# Designing an antibody against a Paenibacillus DUF2508 protein

The target is a DUF2508 domain-containing protein from Paenibacillus, and the sequence used here may be one domain of it. The site is a largely helical surface that mixes hydrophobic and charged side chains.

Target sequence: MEYKRELYAEVVNALKEWERARIAFQEAVGHDEVDVAIYTLEAAERRYQIQLKAAKQAQVDWDAFRNGSYFGESS

The binder is an antibody Fv with a heavy chain (HC) and a light chain (LC), each numbered sequentially.

Starting binder: VH: QVQLVQSGAEVKKPGASVKVSCKASGYDSFSYVVNWVRQATGQGLEWMGGMIIILGETGYAQKFQGRVTMTTNTAISTAYMELSSLRSEDTAVYYCVRLEYLLRRRKLLELFDPWGQGTLVTVSS VL: QSVLTQPPSASGTPGQRVTISCSGSSSKTGRYIISWYQQLPGTAPKLLIYSNNNRASGVPDRFSGSKSGTSASLAIGGLQSEDEADYYCAALGYRISYYAVFGGGTRLTVL

Predicted complex (target, then binder):
């Protein structure tokens, strides 16, 4: 059963989108771009929290799924 | 509330390594980012690096590249910082701290909170 | 070494208002968002001000923060003896959780 892996993948995707939204907000210039970036950032943060909560309730083991993907061999 | 509790003081000889632990207690304490900051006696705060826990992604200050390794064991909510090839100038208090990003009232909040209590590492011959 | 410049010391007498500055160079990759930390002797730093001008929970309203361009200030009104501490500003780079800059710190003495 790959249900826990799918939940982890959704958390990772949501976190990456949240990071991109945060970068876009920091780089936005002008009122309209800042305004759009704020709404995008808020939506991404909320989606991340929703996915994180689902993964925690399903007892996803972060160590089991994140190994090698972003740590490299030194972690 | 979230609390960060660090391992006890250590005394090391030059050339050795040290691994400081940082255990989070409270709900969702390690859900995003942990950072490590050190402070030599009578000196200011020096950022060493950080880790995005869910991703396992790390970033180290250039000064520490090649000597520092940050890892976690999320099953026990514990982060680790290992510093190798110790020198006397590495004598300092080492803090773990959560970096939090929040969007509130159309403002991006970026803050270090909470801090661990600190771990004194003394490097002497 | 810090890229945020703070005066190394500041002083005042009880009841006075003291201002601590934090100056930095602009980042081409993001907005500066400044936070302030109080470190009492022998303790870990504690969050005082976040997002330039918001007080952390439990922080008295005599503490205030402001920012104009690349310069930020922490103001402490109605100075009290317990305000004697080291104060640090910090900024985050846009490459996230990997990059943080602390000011050199300001030692506040209450005379």
């Amino acid at each position: 059963m790959e249900y826990k892996r799918e939940l982890y993948a959704e958390v990772v995707n949501a976190l990456k989108e949240w990071e991109r939204a945060r970068i876009a907000f920091q780089e936005a210039v002008g009122h309209d771009e800042v305004d759009v970036a704020i709404y995008t950032l808020e939506a991404a943060e909320r989606r991340y929290q929703i996915q994180l909560k689902a993964a925690k309730q399903a007892q996803v083991d972060w160590d089991a799924f994140r190994n090698g993907s972003y740590f490299g061999e030194s972690s | 509330q979230v609390q960060l509790v660090q391992s006890g003081a250590e005394v090391k000889k030059p050339g050795a390594s040290v691994k400081v632990s940082c255990k989070a207690s409270g709900y969702d304490s390690f859900s995003y980012v942990v950072n490590w900051v050190r402070q030599a006696t009578g000196q200011g705060l020096e950022w060493m690096g950080g880790m995005i826990i869910i991703l396992g992604e790390t970033g180290y200050a250039q000064k520490f590249q090649g000597r520092v390794t940050m890892t976690t064991n999320t099953a026990i909510s514990t982060a680790y910082m290992e510093l190798s090839s110790l020198r006397s100038e590495d004598t300092a208090v080492y803090y773990c701290v959560r970096l939090e990003y929040l969007l509130r009232r159309r403002k991006l909040l970026e803050l270090f909170d909470p801090w661990g209590q600190g771990t004194l590492v003394t490097v002497s011959s | 070494q810090s890229v945020l410049t703070q005066p190394p010391s500041a002083s005042g007498t009880p009841g006075q208002r003291v201002t601590i500055s934090c100056s930095g160079s602009s980042s081409k990759t993001g907005r500066y968002i400044i936070s302030w930390y109080q470190q009492l002797p022998g303790t870990a730093p504690k969050l005082l001000i976040y997002s330039n001008n918001n007080r952390a929970s439990g922080v008295p309203d005599r503490f205030s923060g402001s920012k104009s361009g690349t310069s930020a200030s922490l103001a402490i009104g109605g100075l009290q003896s317990e305000d004697e501490a080291d104060y640090y500003c910090a900024a985050l780079g846009y490459r996230i959780s990997y990059y943080a800059v602390f000011g050199g710190g300001t030692r506040l003495t209450v005379l």

All structures and binding outcomes here are computed, not measured. Binder residues carry an HC or LC label, and unlabelled residues belong to the target. Each variant is compared with the parent sequence, meaning the best design so far.

## The edges of the interface

Q: HC S31 in CDR-H1 grazes target Y48 and L52, while HC V34 makes no steady contact. Which is predicted to bind more tightly, the variant with HC S31N and HC V34I or the parent sequence?

A: Neither; they look equivalent. HC N31 grazes the same pair and HC I34 stays off the target, so the substitutions probably add little. The parent sequence stays.

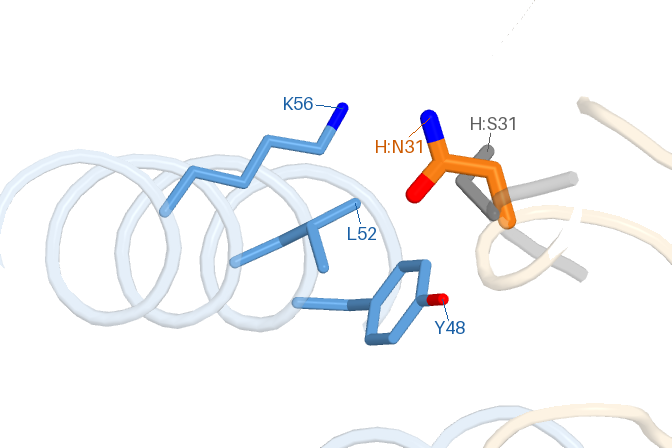
HC S31N beside target Y48, L52 and K56, with the old side chain gray, the new one orange and target residues blue. Here and below, any dashes link polar atoms that lie close in one sampled model; some don't hold up in repeat predictions, and the text doesn't count them.

Q: LC T29 in CDR-L1 has no steady target contact. Say we engineer in LC T29I: is the prediction a gain, a loss or no real change?

A: No real change. The isoleucine cannot be placed with confidence, so the structure offers no explanation.

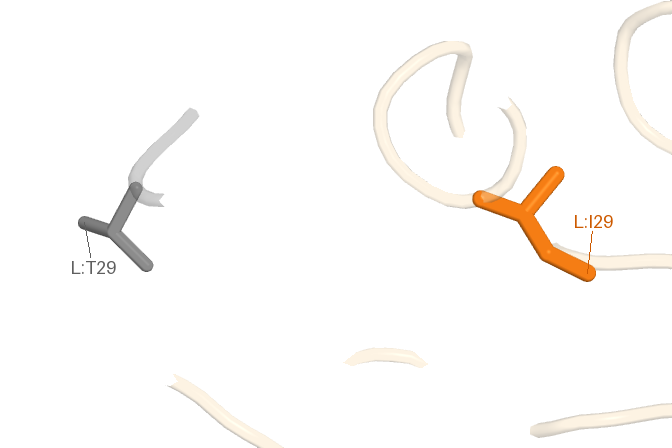
LC T29I overlaid on the parent's pose, with no target residue near enough to draw.

Q: Gain, loss or no change in predicted binding from LC T29Y, at that same non-contacting position?

A: No change. Even tyrosine finds no steady partner, suggesting that this position lies outside the interface.

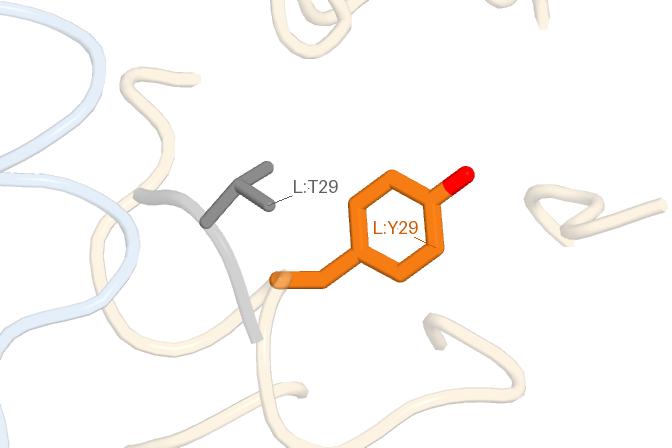
LC T29Y with the parent overlaid on the variant's pose and no target residue in range.

Q: Neighbouring LC G30 also lacks steady contact. True or false: LC G30Y weakens predicted binding.

A: False; it barely shifts. The new ring makes no steady contact either, and bulk that meets nothing is unlikely to help.

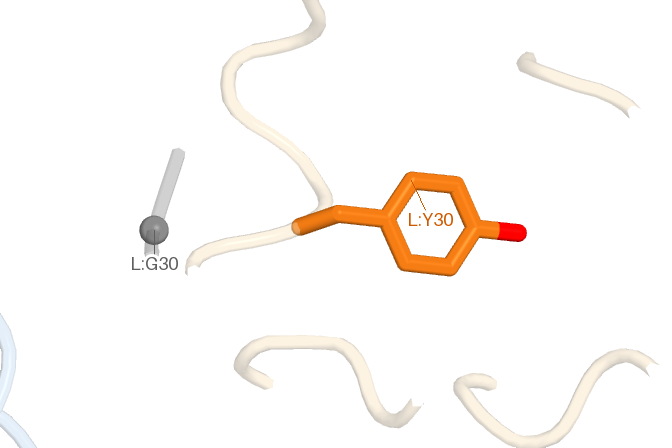
LC G30Y with the parent overlaid on the variant's pose and no target residue nearby.

## The heavy-chain loops and their helical partners

Q: HC Y32 has no steady contact, and HC G56 in CDR-H2 brushes target R66. Does the model favor the variant with HC Y32R and HC G56L, or the parent sequence?

A: Neither. HC R32 packs against L15 and Y48 and forms a salt bridge with E45, while HC L56 rests on R66. However, framework residue HC T72 loses a backbone hydrogen bond to R66, so gains and losses may cancel. The parent sequence stays.

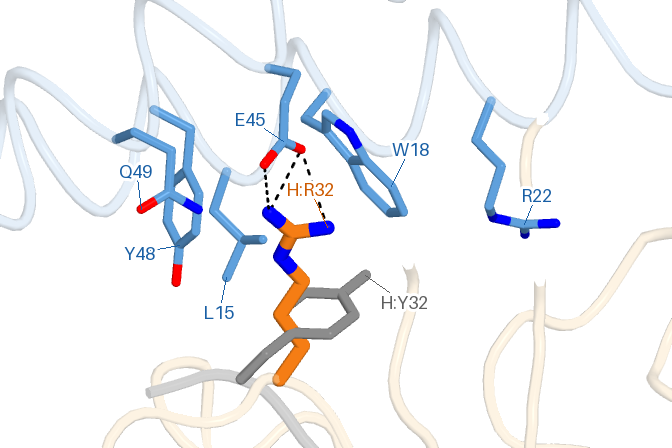
HC Y32R among target L15, W18, R22, E45, Y48 and Q49.

Q: HC L108 in CDR-H3 lies against target R22 and F25, and LC R31 lightly touches F25 and Q26. Say we introduce HC L108D and LC R31L: what happens to predicted binding?

A: It falls, and the variant is dropped. Neither new residue has a reliable position. Aspartate may suit the F25 ring poorly, or the lost LC charge may matter; the pair cannot separate these ideas.

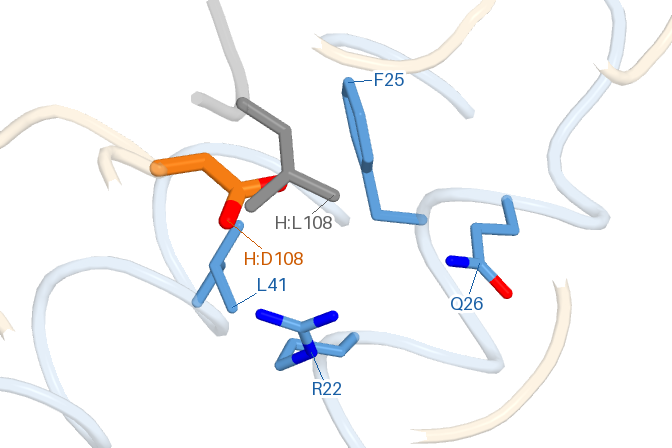
HC L108D near target R22, F25, Q26 and L41.

Q: HC I54 packs against target V11, L15 and W62, with a backbone hydrogen bond to Y8, and HC Y101 leans on R22. Gain, loss or no predicted change from HC I54L with HC Y101A?

A: No change. HC L54 meets L15, Y48 and W62, HC A101 touches W18, and the backbones of LC G93 and LC Y94 hydrogen-bond to R22. This looks like an even exchange of contacts, and neither substitution is kept.

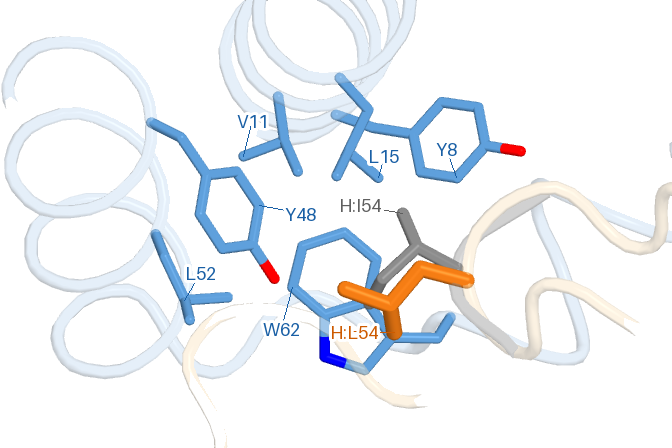
HC I54L among target Y8, V11, L15, Y48, L52 and W62.

Q: HC L103 in CDR-H3 sits against target I38, L41 and E42. True or false: HC L103N weakens predicted binding.

A: False; it scarcely moves. Removing a leucine from a partly hydrophobic patch might seem costly, and the uncertain placement of asparagine leaves the tolerance unexplained. Leucine stays.

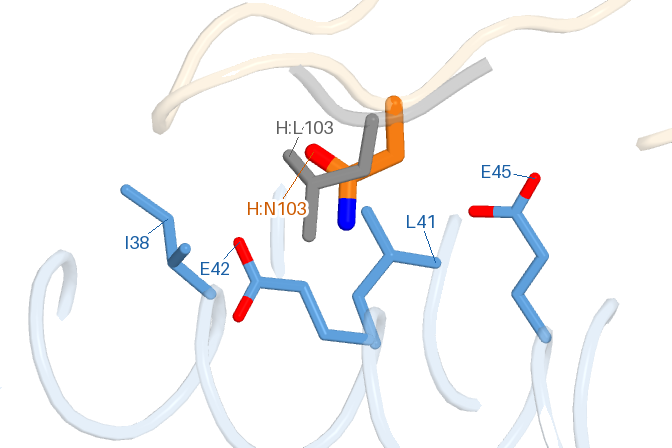
HC L103N near target I38, L41, E42 and E45.

Q: HC Y32 still lacks steady contact, and HC Y101 still leans on target R22. Which is expected to bind more tightly, the variant with HC Y32P and HC Y101F or the parent sequence?

A: The variant, which becomes the parent sequence. HC P32 grazes Y48 and HC F101 packs on W18, while HC L108 reaches L41 and LC R31 reaches E27. Proline may steady CDR-H1, and phenylalanine suits a tryptophan surface. Neither can claim the credit alone, especially as HC A101 also touches W18 in a variant that gains nothing.

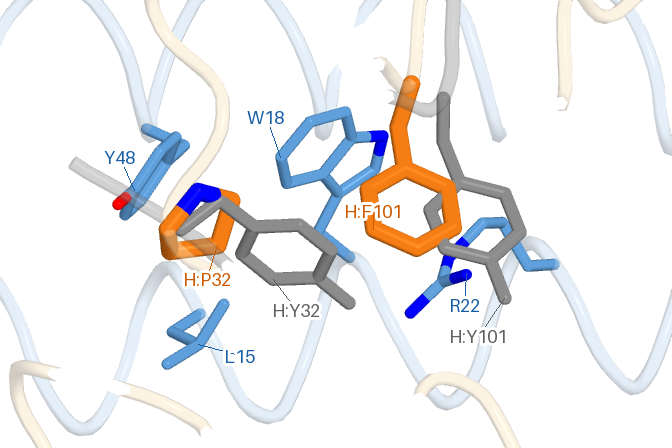
HC Y101F and HC Y32P with target L15, W18, R22 and Y48.

Q: HC L108 now contacts target F25 and L41, while LC R31 hydrogen-bonds to the Q26 backbone and rests on E27. Say we make HC L108K and LC R31I: a predicted gain, a loss or no real change?

A: A loss, so both are discarded. The new side chains cannot be placed reliably. As before, a charge replaces HC L108 and a hydrophobic residue replaces LC R31, and either could be responsible.

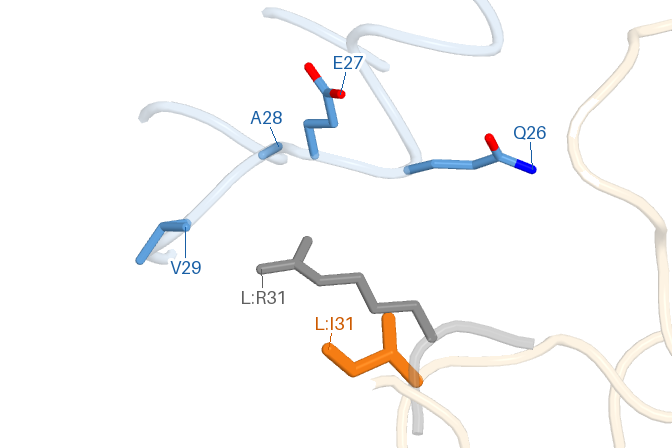
LC R31I overlaid on the parent's pose, near target Q26, E27, A28 and V29.

Q: HC I53 in CDR-H2 hydrogen-bonds to target R66 through its backbone. Gain, loss or no predicted change from HC I53P?

A: Gain, and it is carried forward. The R66 bond survives. HC P32 now packs on W18, HC L55 reaches K16 and HC T72 bonds to D63, although some contacts disappear, including a salt bridge from HC E57 to K16. Proline restricts the backbone, so it may hold the loop in a favorable shape.

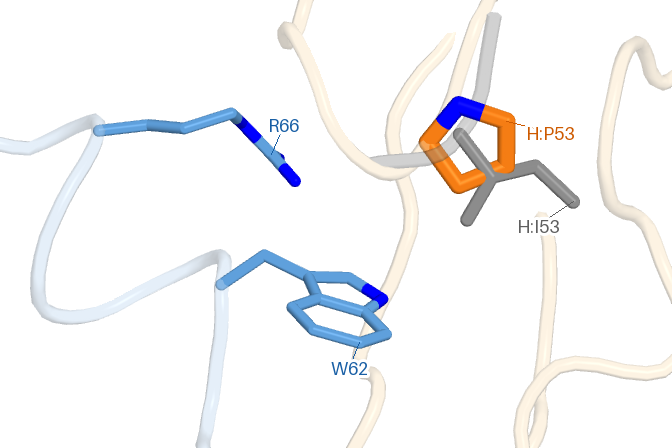
HC I53P beside target W62 and R66.

Q: HC D28 in CDR-H1 begins with a salt bridge to target K56, but in the current parent sequence it only brushes L52 and W62. True or false: HC D28V weakens predicted binding.

A: True, and by a lot. Valine just skims K56, and HC T72 loses its bond to D63. Aspartate may support the loop or complement nearby positive charge, but these light contacts do not explain so large a drop.

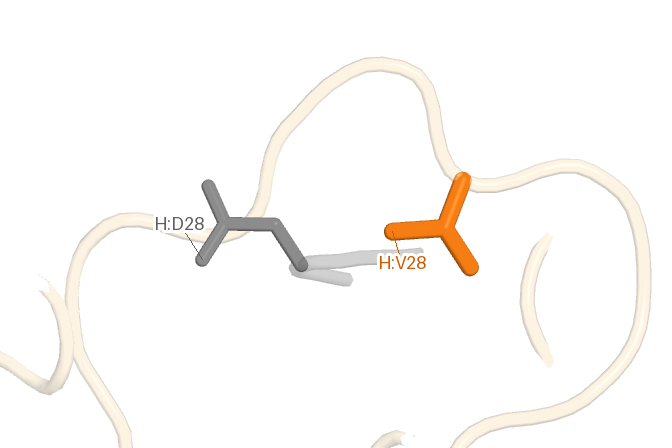
HC D28V with the parent overlaid on the variant's pose and no target residue close enough to show.

Q: HC L99 in CDR-H3 has no steady contact, and HC F101 packs on target W18 and R22. Does the prediction favor the variant with HC L99K and HC F101Y, or the parent sequence?

A: The parent sequence, by a wide margin. HC Y101 keeps R22 but loses W18, and HC K99 finds no partner. A new salt bridge from HC E110 to R22 does not rescue the variant. The lost aromatic packing may matter, though lysine could also disturb the base of the loop.

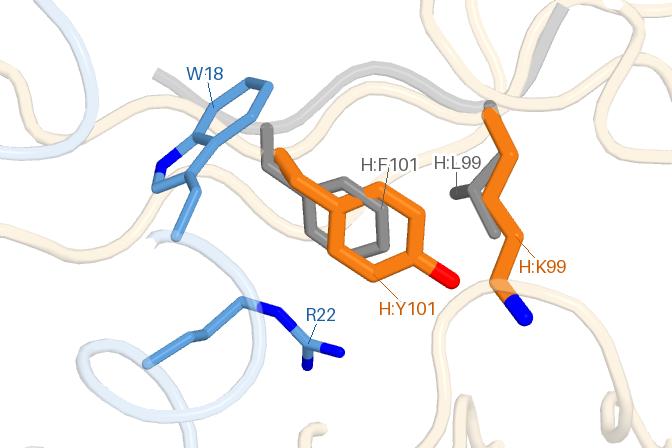
HC F101Y and HC L99K with target W18 and R22.

## The light-chain rim and the heavy-chain flank

Q: LC Y94 in CDR-L3 now only grazes target Q26. Say we engineer in LC Y94L: what does the model expect?

A: A large loss. Leucine skims R22, I23 and Q26, while farther away HC I54 loses L15, HC L55 loses K16 and HC T72 loses D63. The tyrosine may help set how the whole Fv sits, and it is retained.

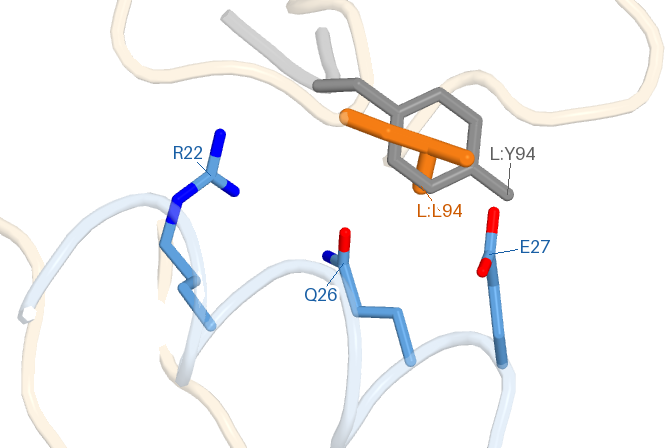
LC Y94L near target R22, Q26 and E27.

Q: HC D28 brushes target L52 and W62, and the HC P53 backbone bonds to R66. Gain, loss or no predicted change from HC D28S with HC P53D?

A: Loss. HC S28 grazes K56 and HC D53 keeps the R66 bond, but HC P32 leaves W18 and HC T72 leaves D63. Since all three residues tried at HC 53 make that backbone bond, loop shape may be what separates them. Replacing HC D28 could also cause the loss. Neither substitution is kept.

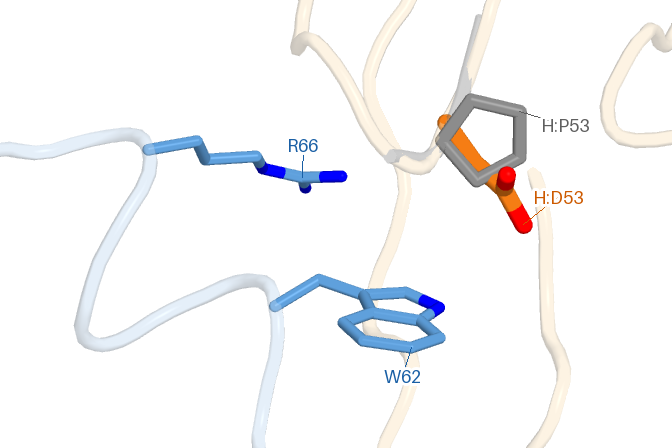
HC P53D beside target W62 and R66.

Q: LC R31 hydrogen-bonds to the backbone of target Q26 and A28. True or false: LC R31N weakens predicted binding.

A: True, and sharply. Asparagine still bonds to Q26 and packs against it, but the A28 bond goes, as does the contact between HC I54 and Y48. A short, neutral side chain may serve poorly near acidic E27.

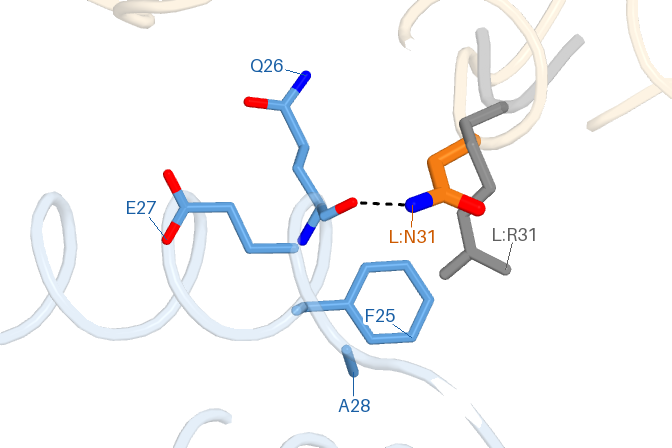
LC R31N near target F25, Q26, E27 and A28.

Q: Starting again from LC R31 and its two backbone partners, which is predicted to bind more tightly, the LC R31K variant or the parent sequence?

A: The variant, and it is kept. Lysine makes no steady target contact, while LC S97 gains a hydrogen bond to E19. Direct contacts therefore explain little. Every variant with an uncharged residue here fares worse, which suggests that positive charge matters more than arginine's hydrogen bonds.

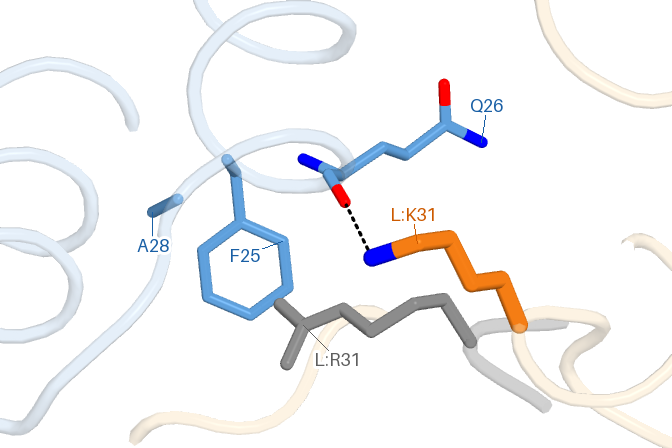
LC R31K near target F25, Q26 and A28.

## What the target wants

The best design carries HC Y32P, HC I53P, HC Y101F and LC R31K. It is predicted to bind far better than the start, with moderate confidence in the modelled interface.

Final binder: VH: QVQLVQSGAEVKKPGASVKVSCKASGYDSFSPVVNWVRQATGQGLEWMGGMIPILGETGYAQKFQGRVTMTTNTAISTAYMELSSLRSEDTAVYYCVRLEFLLRRRKLLELFDPWGQGTLVTVSS VL: QSVLTQPPSASGTPGQRVTISCSGSSSKTGKYIISWYQQLPGTAPKLLIYSNNNRASGVPDRFSGSKSGTSASLAIGGLQSEDEADYYCAALGYRISYYAVFGGGTRLTVL

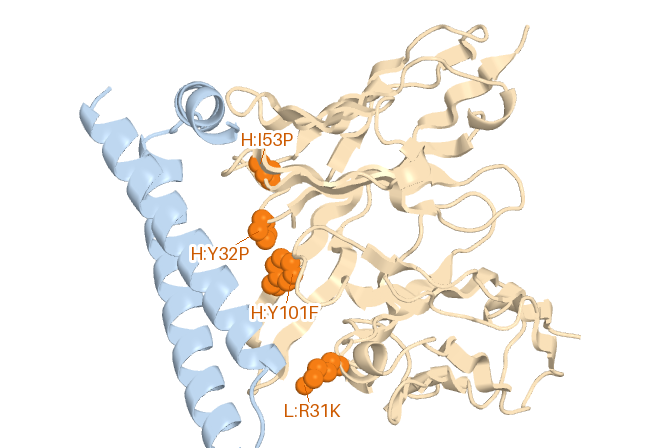
The final complex, with the target pale blue, the binder pale orange and substituted side chains as orange spheres.

The predictions favor hydrophobic cover on the helices. HC I54 and HC L55 cover the patch around target V11, V12 and L15, with HC I54 and HC Y27 also meeting W62. HC P32 and HC F101 share W18, and HC L108 lies against R22 and F25. HC L103 contacts L41, although asparagine is tolerated there.

Polar contacts surround this packing. HC R104, HC R106 and LC R95 pair with target E45, D35 and E27 respectively, while framework HC T72 and HC T74 hydrogen-bond to D63. These appear in the model but are not tested by substitution.

The predictions also favor proline at HC 53, aspartate at HC 28, tyrosine at LC 94 and a positive side chain, preferably lysine, at LC 31. Extra bulk at LC 29 or LC 30 brings no predicted benefit. Charges at HC 99 or HC 108 are best avoided, though that evidence comes only from paired substitutions. Above all, a residue that hardly touches this target is not necessarily free to change.